Side-chain substitutions in a nanobody designed against a Streptomycetaceae transcriptional regulator

The target was a transcriptional regulator from the Streptomycetaceae, or possibly one domain of it. The site was a largely helical surface that also took in a short loop near the C-terminus. All structures and binding outcomes described here were computed, and none was measured experimentally.

Target sequence: MPYDDSGWRNFGRLGANRSPENVRGGQALGAAMEEALSRQIREGGIRSPVTTNRGLNARLNYLDSDAGRQAMADAGIDVTPRTMKKWFDGTQQPLPANKEKIDTAYWNLRTERFLNNLGAFKQHLNNRGRGTSIEIHPINQDLVDEPARRRNLMGEQAHRFLPNVRYIWDDAVDAMREGDSEKLEEIWDDVIADLDSDWGAYTYVSYVGLGA

Starting nanobody (VHH): EVQLVESGGGLVQPGGSLRLSCAASGFTLSYYIMSWVRQAPGKGLEWIGRIYDDGSAAYNPSLKSLVTISRDNSKNTLYLQMNSLRAEDTATYYCARFNFKGISLLGNPVSSLDYWGQGTTVTVSS

Computed backbone of the complex, before any changes:
């Protein structure tokens, strides 16, 4: 299995939404990208527990702004400004319940920051020019309405693996950010066009996985 | 306390224009992704668009040519400008704040919204 080495380990584990209904390929790609973004946000953040001094202080440093204080209030922190200052100064530790709220505020603000600037996500999918692999899971064509229905392609043998897909990710991420689902379908159509005479059977899919 | 209050709805003739407002209190509006959503009578919720904290906006492709989202940070107020209104634009219009716990930008963007206003009703009729 030459491609099972490192590229396959996560395939299908973090794959697209499974649906009993027909799903347009661009919609499935969009869902896969949203899941990959969620994973990048979590895995690239502060992994030290908030219960440690390092984990707590790193989060407080991240939250040291008007936006950070608002995120803490939204997470349910209700302390005096003096107490808040003591947390940031390091002269008083938050109680365990407030540490949990600081953790929530941190992850919420980090997610908001990523959604406002998807440059890091573009870099992740472009992978220093190597791109990201796409796994395509076919749909039972009986679930596809006319006139889009095609003949079934040998059942489960119709799985496709597109290694190291390049050049689409900036446009795909921009389409995701802009809510431009039709652009994402155009991108999908370009991706599947290389599947020769069978490409029409991948306009609708059961789900899409990314090797990101 | 987070509150969102829409205003500016009313009766408008076909082809007309209308600007809706959403006054935010209890939070700084420009720190959050904000959305407009509408619900026509007897229909489901339809996402109109969102504005990011950098001021850029994204729109439902079917409405993109008809709407513009903006905000005034000094008034903590979000706006929806609508032009060339038709009877099918008759709906209750809501502003709402993005929930950062789940990311749904393309799938069901309405499911990502946690605080909603009461809505303001727009009726487009001759």
């Amino acid at each position: 299995m030459p491609y099972d080495d490192s590229g396959w380990r996560n395939f299908g584990r973090l794959g697209a939404n499974r649906s009993p209904e027909n799903v347009r390929g661009g919609q499935a790609l969009g869902a896969a990208m949203e899941e990959a973004l969620s994973r990048q946000i979590r895995e690239g953040g502060i992994r030290s527990p908030v219960t440690t001094n390092r984990g707590l202080n790193a989060r407080l440093n991240y939250l040291d702004s008007d936006a950070g204080r608002q995120a803490m209030a939204d997470a349910g922190i209700d302390v005096t400004p003096r107490t808040m200052k003591k947390w940031f100064d390091g002269t008083q530790q938050p109680l365990p319940a407030n540490k949990e709220k600081i953790d929530t505020a941190y992850w919420n603000l980090r997610t908001e920051r990523f959604l406002n600037n998807l440059g890091a996500f573009k870099q992740h999918l472009n992978n220093r020019g190597r791109g990201t692999s796409i796994e395509i899971h076919p749909i039972n064509q009986d679930l596809v309405d006319e006139p889009a229905r095609r003949r079934n392609l040998m059942g489960e043998q119709a799985h496709r693996f597109l290694p190291n897909v390049r050049y689409i990710w900036d446009d795909a991420v921009d389409a995701m950010r802009e809510g431009d689902s039709e652009k994402l379908e155009e991108i999908w159509d370009d991706v599947i066009a290389d599947l020769d005479s069978d490409w029409g059977a991948y306009t609708y899919v059961s789900y899409v996985g990314l090797g990101a | 306390e987070v509150q969102l209050v829409e205003s500016g709805g009313g009766l408008v003739q076909p082809g007309g224009s209308l600007r809706l407002s959403c006054a935010a209190s209890g939070f700084t509006l420009s720190y959050y992704i904000m959305s407009w959503v509408r619900q026509a009578p007897g229909k489901g919720l339809e996402w109109i668009g969102r504005i990011y904290d950098d001021g850029s906006a994204a729109y439902n492709p079917s409405l993109k040519s008809l709407v513009t989202i903006s905000r005034d940070n000094s008034k903590n107020t979000l706006y929806l400008q609508m032009n060339s209104l038709r009877a099918e634009d008759t709906a209750t219009y809501y502003c709402a704040r993005f929930n950062f716990k789940g990311i749904s930008l393309l799938g069901n963007p309405v499911s990502s919204l946690d605080y909603w206003g009461q809505g303001t009703t727009v009726t487009v009729s001759s």

Residues were numbered sequentially along each chain, without an antibody numbering scheme. In the starting model, the binder's CDR1 lay against target Q70 and D74, CDR2 met target N116 and R177, and CDR3 reached from target L115 to E34 and M176. Each candidate was made by substitution in the best binder so far, termed the baseline, and compared with it.

The first candidate indicated that if S56I were made, binding would probably improve. In CDR2, S56 had formed a hydrogen bond with target R177, whereas I56 rested against target E178. The larger, nonpolar side chain may have gained more from packing than it gave up in polar contact, although neighbouring contacts also changed. S56I was carried forward.

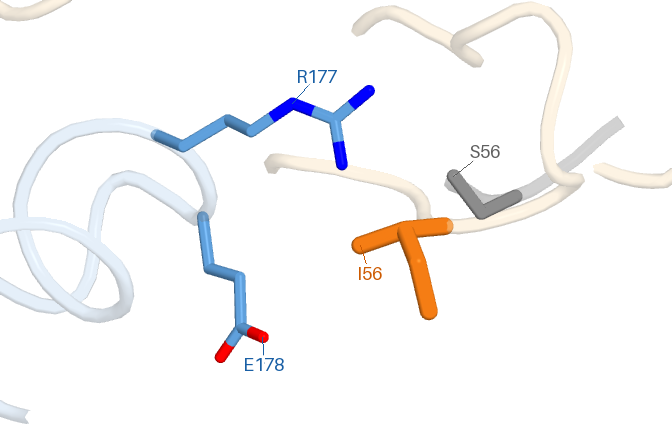
S56I is shown beside target R177 and E178, with the old side chain in gray, the new one in orange and target residues in blue. Only one of the repeated predictions is pictured each time, with dashes for its possible hydrogen bonds; the discussion ignores those that don't recur across predictions.

D53N+P109T weakened predicted binding. In CDR2, N53 kept the backbone hydrogen bond and packing that D53 had made with target N116, and CDR3 position 109 had no lasting contact in either form. Binder I33 lost its contact with target N116, but the contacts offered no clear explanation. The baseline was retained.

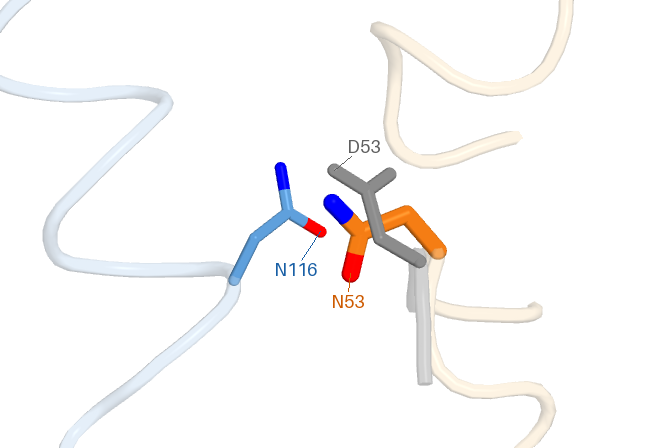
D53N is shown beside target N116.

G107Y+N108P, in CDR3, tended to improve binding in the model. G107 had made no stable contact, but Y107 lay against target Q27, and binder R50 regained a hydrogen bond to the target R177 backbone. Binder position 108 stayed out of the interface. The aromatic ring may have buried more surface while proline restrained the loop, but their effects were not separated. Both entered the baseline.

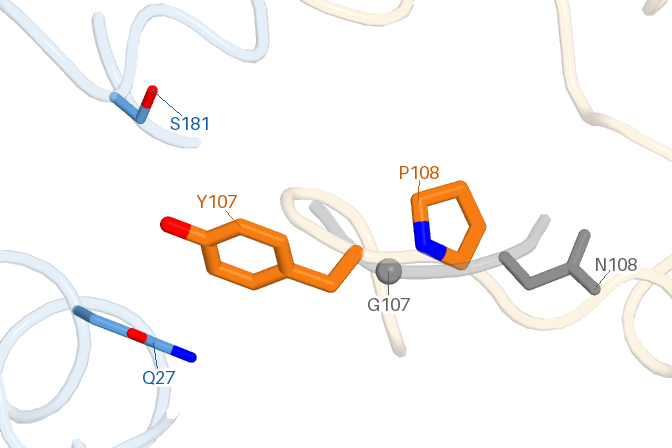
G107Y+N108P is shown with target Q27 and S181.

The next candidate was F100Y+G102N. Relative to the baseline, its predicted affinity was raised. In CDR3, F100 had covered target T111, E112 and L115, and Y100 extended this patch to target N108, while binder position 102 made no persistent contact before or after. A ring with a polar tip plausibly suited this mixed surface, though replacing glycine could also have steadied the loop. Both substitutions were kept.

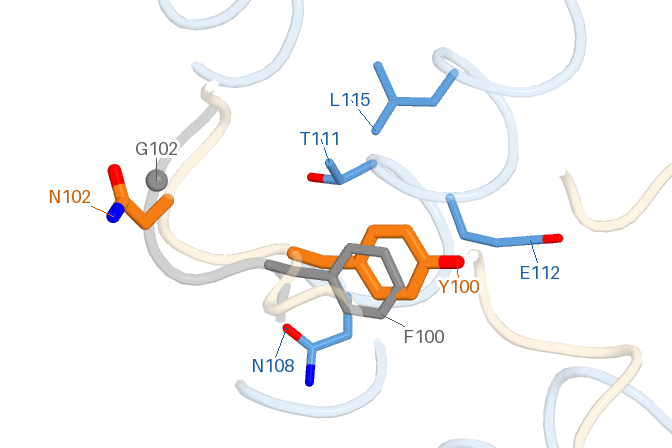
F100Y+G102N is shown with target N108, T111, E112 and L115.

Y52E+K101L pushed predicted binding sharply downward. In the baseline, Y52 of CDR2 lay against target R177 and hydrogen-bonded to its backbone, whereas K101 of CDR3 only grazed target T104 and N108. The candidate could not be placed reliably, so its contacts were unknown. Loss of the tyrosine seemed the likelier cause, since glutamate has neither its ring nor its hydrogen-bond donor. The pair was discarded.

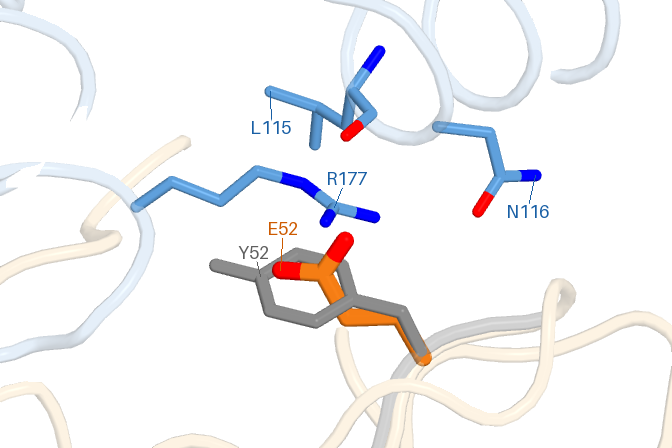
Y52E is shown with target L115, N116 and R177, with the candidate superimposed on the baseline pose.

If P109T were made alone, binding would probably be unaffected. P109 had made no regular contact, and T109 merely brushed target F11. This suggested that D53N had caused the earlier decline, although the baseline had since changed. P109T was not adopted.

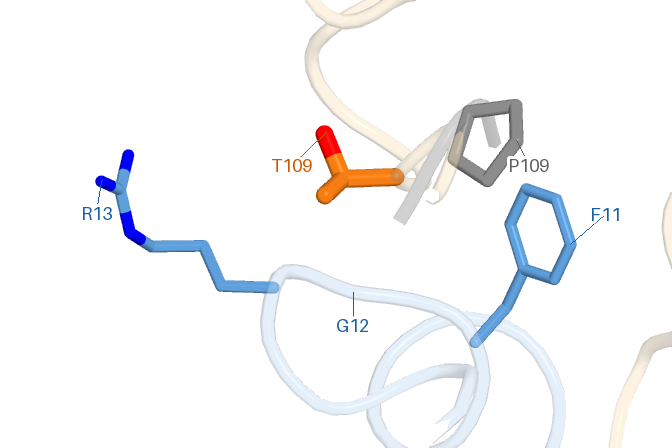
P109T is shown near target F11, G12 and R13, with the baseline binder superimposed on the new pose.

L29F+Y100R greatly weakened modelled binding. R100 still lay along target N108, T111 and E112, adding a salt bridge to E112 and a hydrogen bond to the N108 backbone, but it lacked the tyrosine's contact with target L115. CDR1 position 29 stayed off the target, while binder T28 replaced Y32 as a partner of target D74. The new polar bonds may not have compensated for lost aromatic packing, though neither substitution was tested alone. The baseline stood.

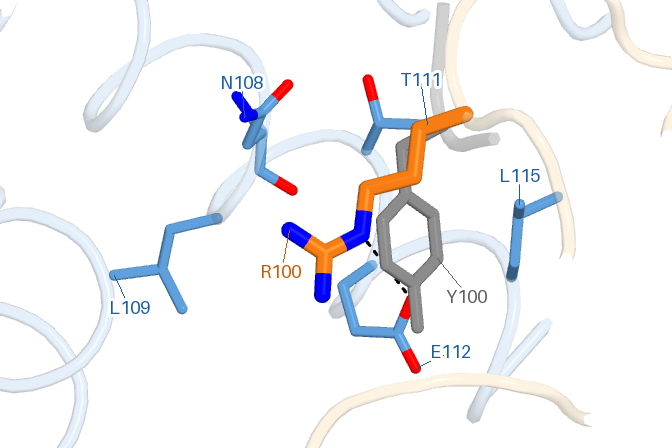
Y100R is shown with target N108, L109, T111, E112 and L115.

Y52F tended to worsen predicted binding, and by a large margin. F52 still rested on target R177 but, lacking the hydroxyl, could not bond to its backbone. Hydrogen bonds from binder R50, D53 and Y59 to target M176, N116 and E178, respectively, also disappeared, although binder D54 gained one to N116. This single substitution isolated the hydroxyl, which appeared to hold the wider CDR2 network in register. Y52 was retained.

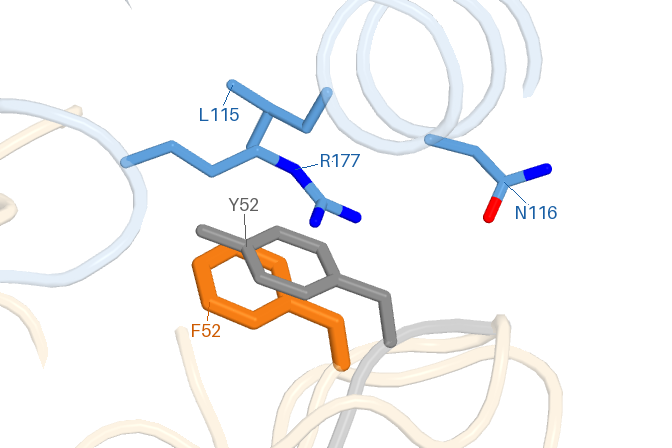
Y52F is shown with target L115, N116 and R177.

Another candidate carried Y59I+L106D. Its computed affinity fell far below the baseline, and no dependable bound arrangement emerged. Y59 of CDR2 had paired with target E178 backbone to backbone, while L106 of CDR3 had bonded to target E34 through its backbone and nestled among target M176, G179, S181 and L184. A carboxylate would probably be costly in that partly hydrophobic recess beside a glutamate, but a role for Y59I could not be excluded. Neither was kept.

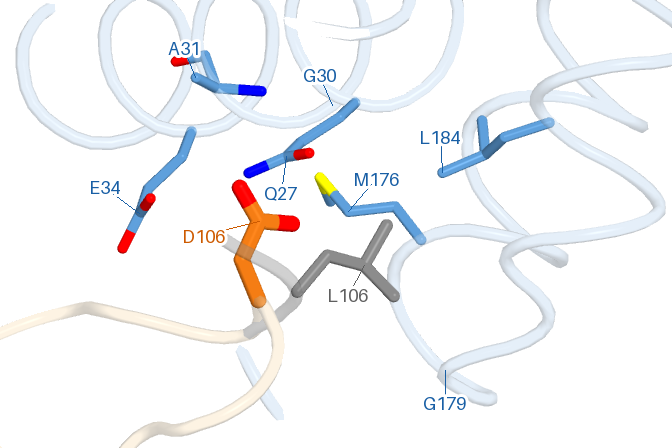
L106D is shown with target residues including E34, M176, G179 and L184.

K101R moved predicted binding essentially nowhere. The lysine had only skimmed target T104 and N108, and the arginine formed a hydrogen bond to T104. Such a peripheral bond may offer little advantage over bonding to water. The baseline was unchanged.

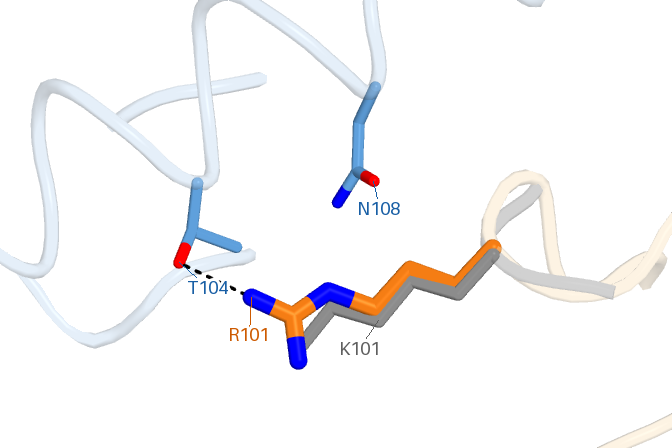
K101R is shown with target T104 and N108.

If L29F+Y31H were made in CDR1, binding would probably be improved. H31 preserved the tyrosine's packing against target A67 and Q70, added a hydrogen bond to Q70 and reached target E112, so the smaller, more polar ring may have fitted better. F29 made no stable contact, but, as with L29F+Y100R, binder T28 took over from Y32 at target D74 and binder I103 met target L115. That recurrence suggested an indirect structural effect of F29, without establishing which substitution produced the gain. Both were carried forward.

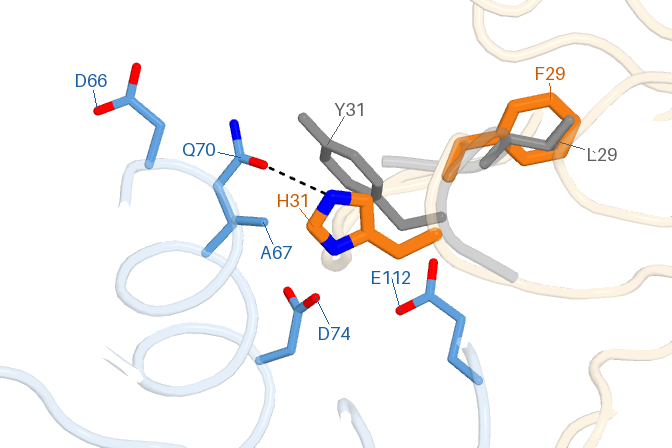
L29F+Y31H is shown with target D66, A67, Q70, D74 and E112.

D53A+Y59M left predicted binding about the same. D53 had packed against target E112 and N116 and bonded to the latter, whereas A53 scarcely reached either. Relief of the repulsion between binder D53 and target E112 may have offset that loss, although this would not explain the decline seen with the equally uncharged asparagine. M59 kept the main-chain bond to target E178, which evidently did not require tyrosine. The pair was not adopted.

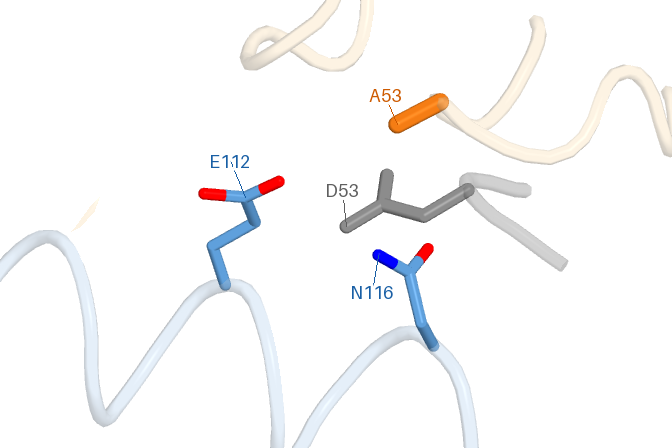
D53A is shown with target E112 and N116.

T28Y+S30R, in CDR1, tended to leave modelled binding alone. Y28 kept the threonine's contact with target Q70 and its backbone bond to target D74, but exchanged the side-chain bond to D74 for packing. R30 formed a hydrogen bond to target Q70, where S30 had made no lasting contact. These additions brought no net benefit, perhaps because ordering long side chains carries a cost, and the baseline remained.

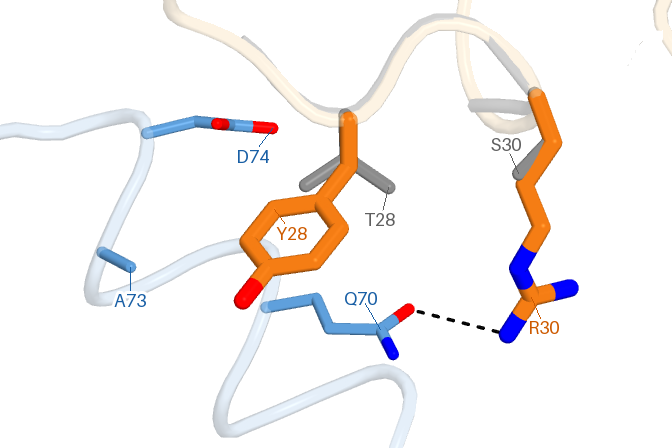
T28Y+S30R is shown with target Q70, A73 and D74.

Y52R+D53F came next. Relative to the baseline, its predicted affinity was lowered, and the binder shifted on the target. R52 still lay against target R177 but bonded to the backbone of target L115 instead, while F53 packed against target L115 and N116 without the aspartate's hydrogen bonds. The result was consistent with a need for the bond between binder Y52 and target R177, although the paired change prevented firm attribution. It was set aside.

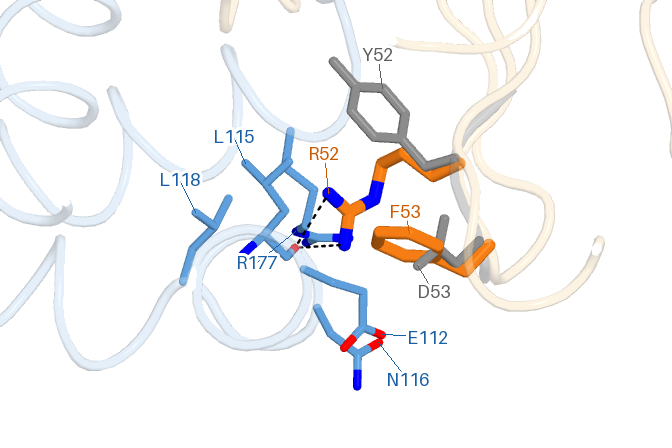
Y52R+D53F is shown with target E112, L115, N116, L118 and R177, with the baseline binder superimposed on the new pose.

Y32I+Y52E drove expected binding steeply downward, and the candidate's position on the target was too uncertain for contacts to be assigned. Y32 of CDR1 had by then only marginal contact with target D74 and N108, whereas Y52 had still packed against and bonded to target R177. The glutamate was again the more plausible cause, despite the nearby positive charge. Neither substitution was kept.

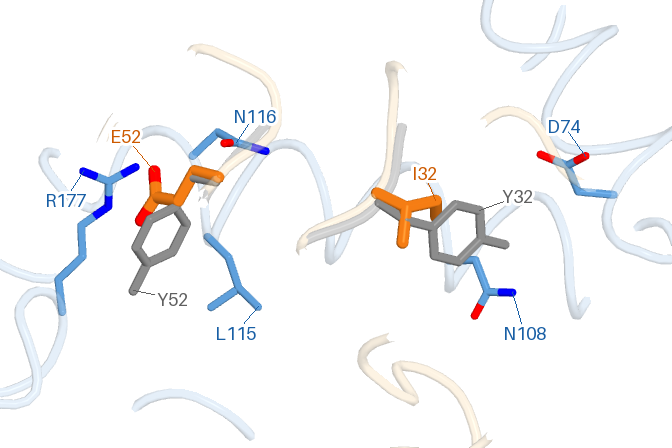
Y32I+Y52E is shown with target D74, N108, L115, N116 and R177, with the candidate superimposed on the baseline pose.

If H31Y+F98Y were made, binding would probably be severely compromised. The restored Y31 touched target A67 but lost the histidine's contacts with target Q70 and E112, while Y98 in CDR3 rested on target L115 as F98 had. The binder shifted, and its W47, R50 and Y59 lost contacts with target G179, M176 and E178, respectively. A hydroxyl at position 98 may have been hard to accommodate. Alternatively, Y31 may have paired poorly with F29, a combination also present in L29F+Y100R. The baseline was retained.

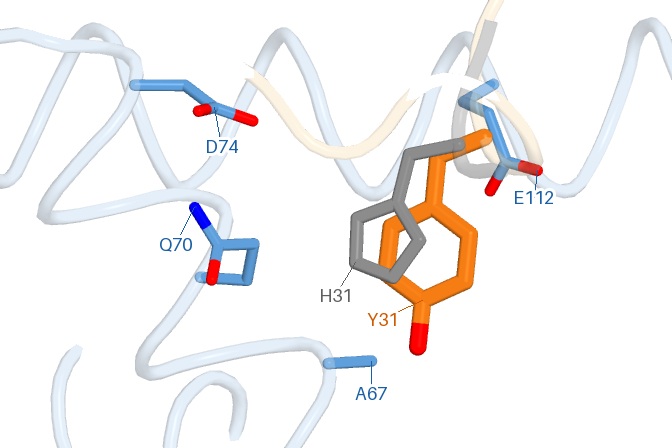
H31Y is shown with target A67, Q70, D74 and E112.

The best design overall was therefore L29F+Y31H+S56I+F100Y+G102N+G107Y+N108P. It was predicted to bind far better than the starting nanobody, and its interface was modelled with confidence.

Final sequence: EVQLVESGGGLVQPGGSLRLSCAASGFTFSHYIMSWVRQAPGKGLEWIGRIYDDGIAAYNPSLKSLVTISRDNSKNTLYLQMNSLRAEDTATYYCARFNYKNISLLYPPVSSLDYWGQGTTVTVSS

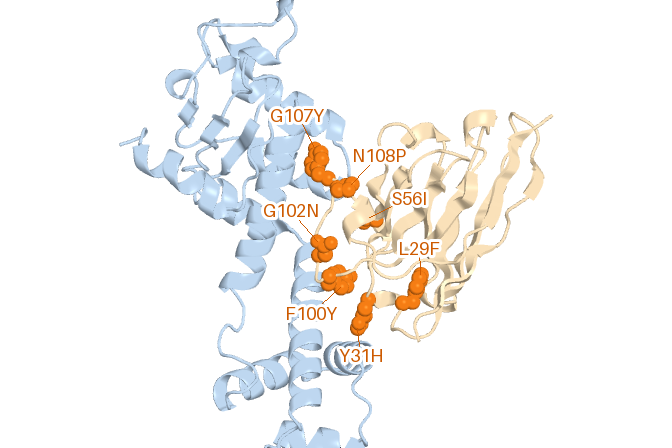
The whole final complex is shown with the target in pale blue, the binder in pale orange and the side chains that differ from the start as orange spheres.

Taken together, the predictions most clearly favored tyrosine at binder position 52, with its ring against target R177 and its hydroxyl bonded to that residue's backbone. Around target L115 they favored nonpolar and aromatic side chains, supplied by binder I33, F98, Y100 and I103. In the preferred models, binder L105 and L106 covered target M176 while their backbones bonded to target E34, and binder Y107 extended the packing to target Q27, G30 and L184. Compact polar residues, binder T28 and H31, suited target Q70 and D74, and isoleucine was preferred to serine at binder position 56.

The predictions argued against removing the hydroxyl of binder Y52 or replacing that residue with a charged one. Less directly, because the evidence came from paired substitutions, they disfavored charge at binder positions 100 and 106, asparagine at 53, and tyrosines at 31 and 98 together. Additional peripheral hydrogen bonds from binder positions 30 and 101 brought no predicted gain.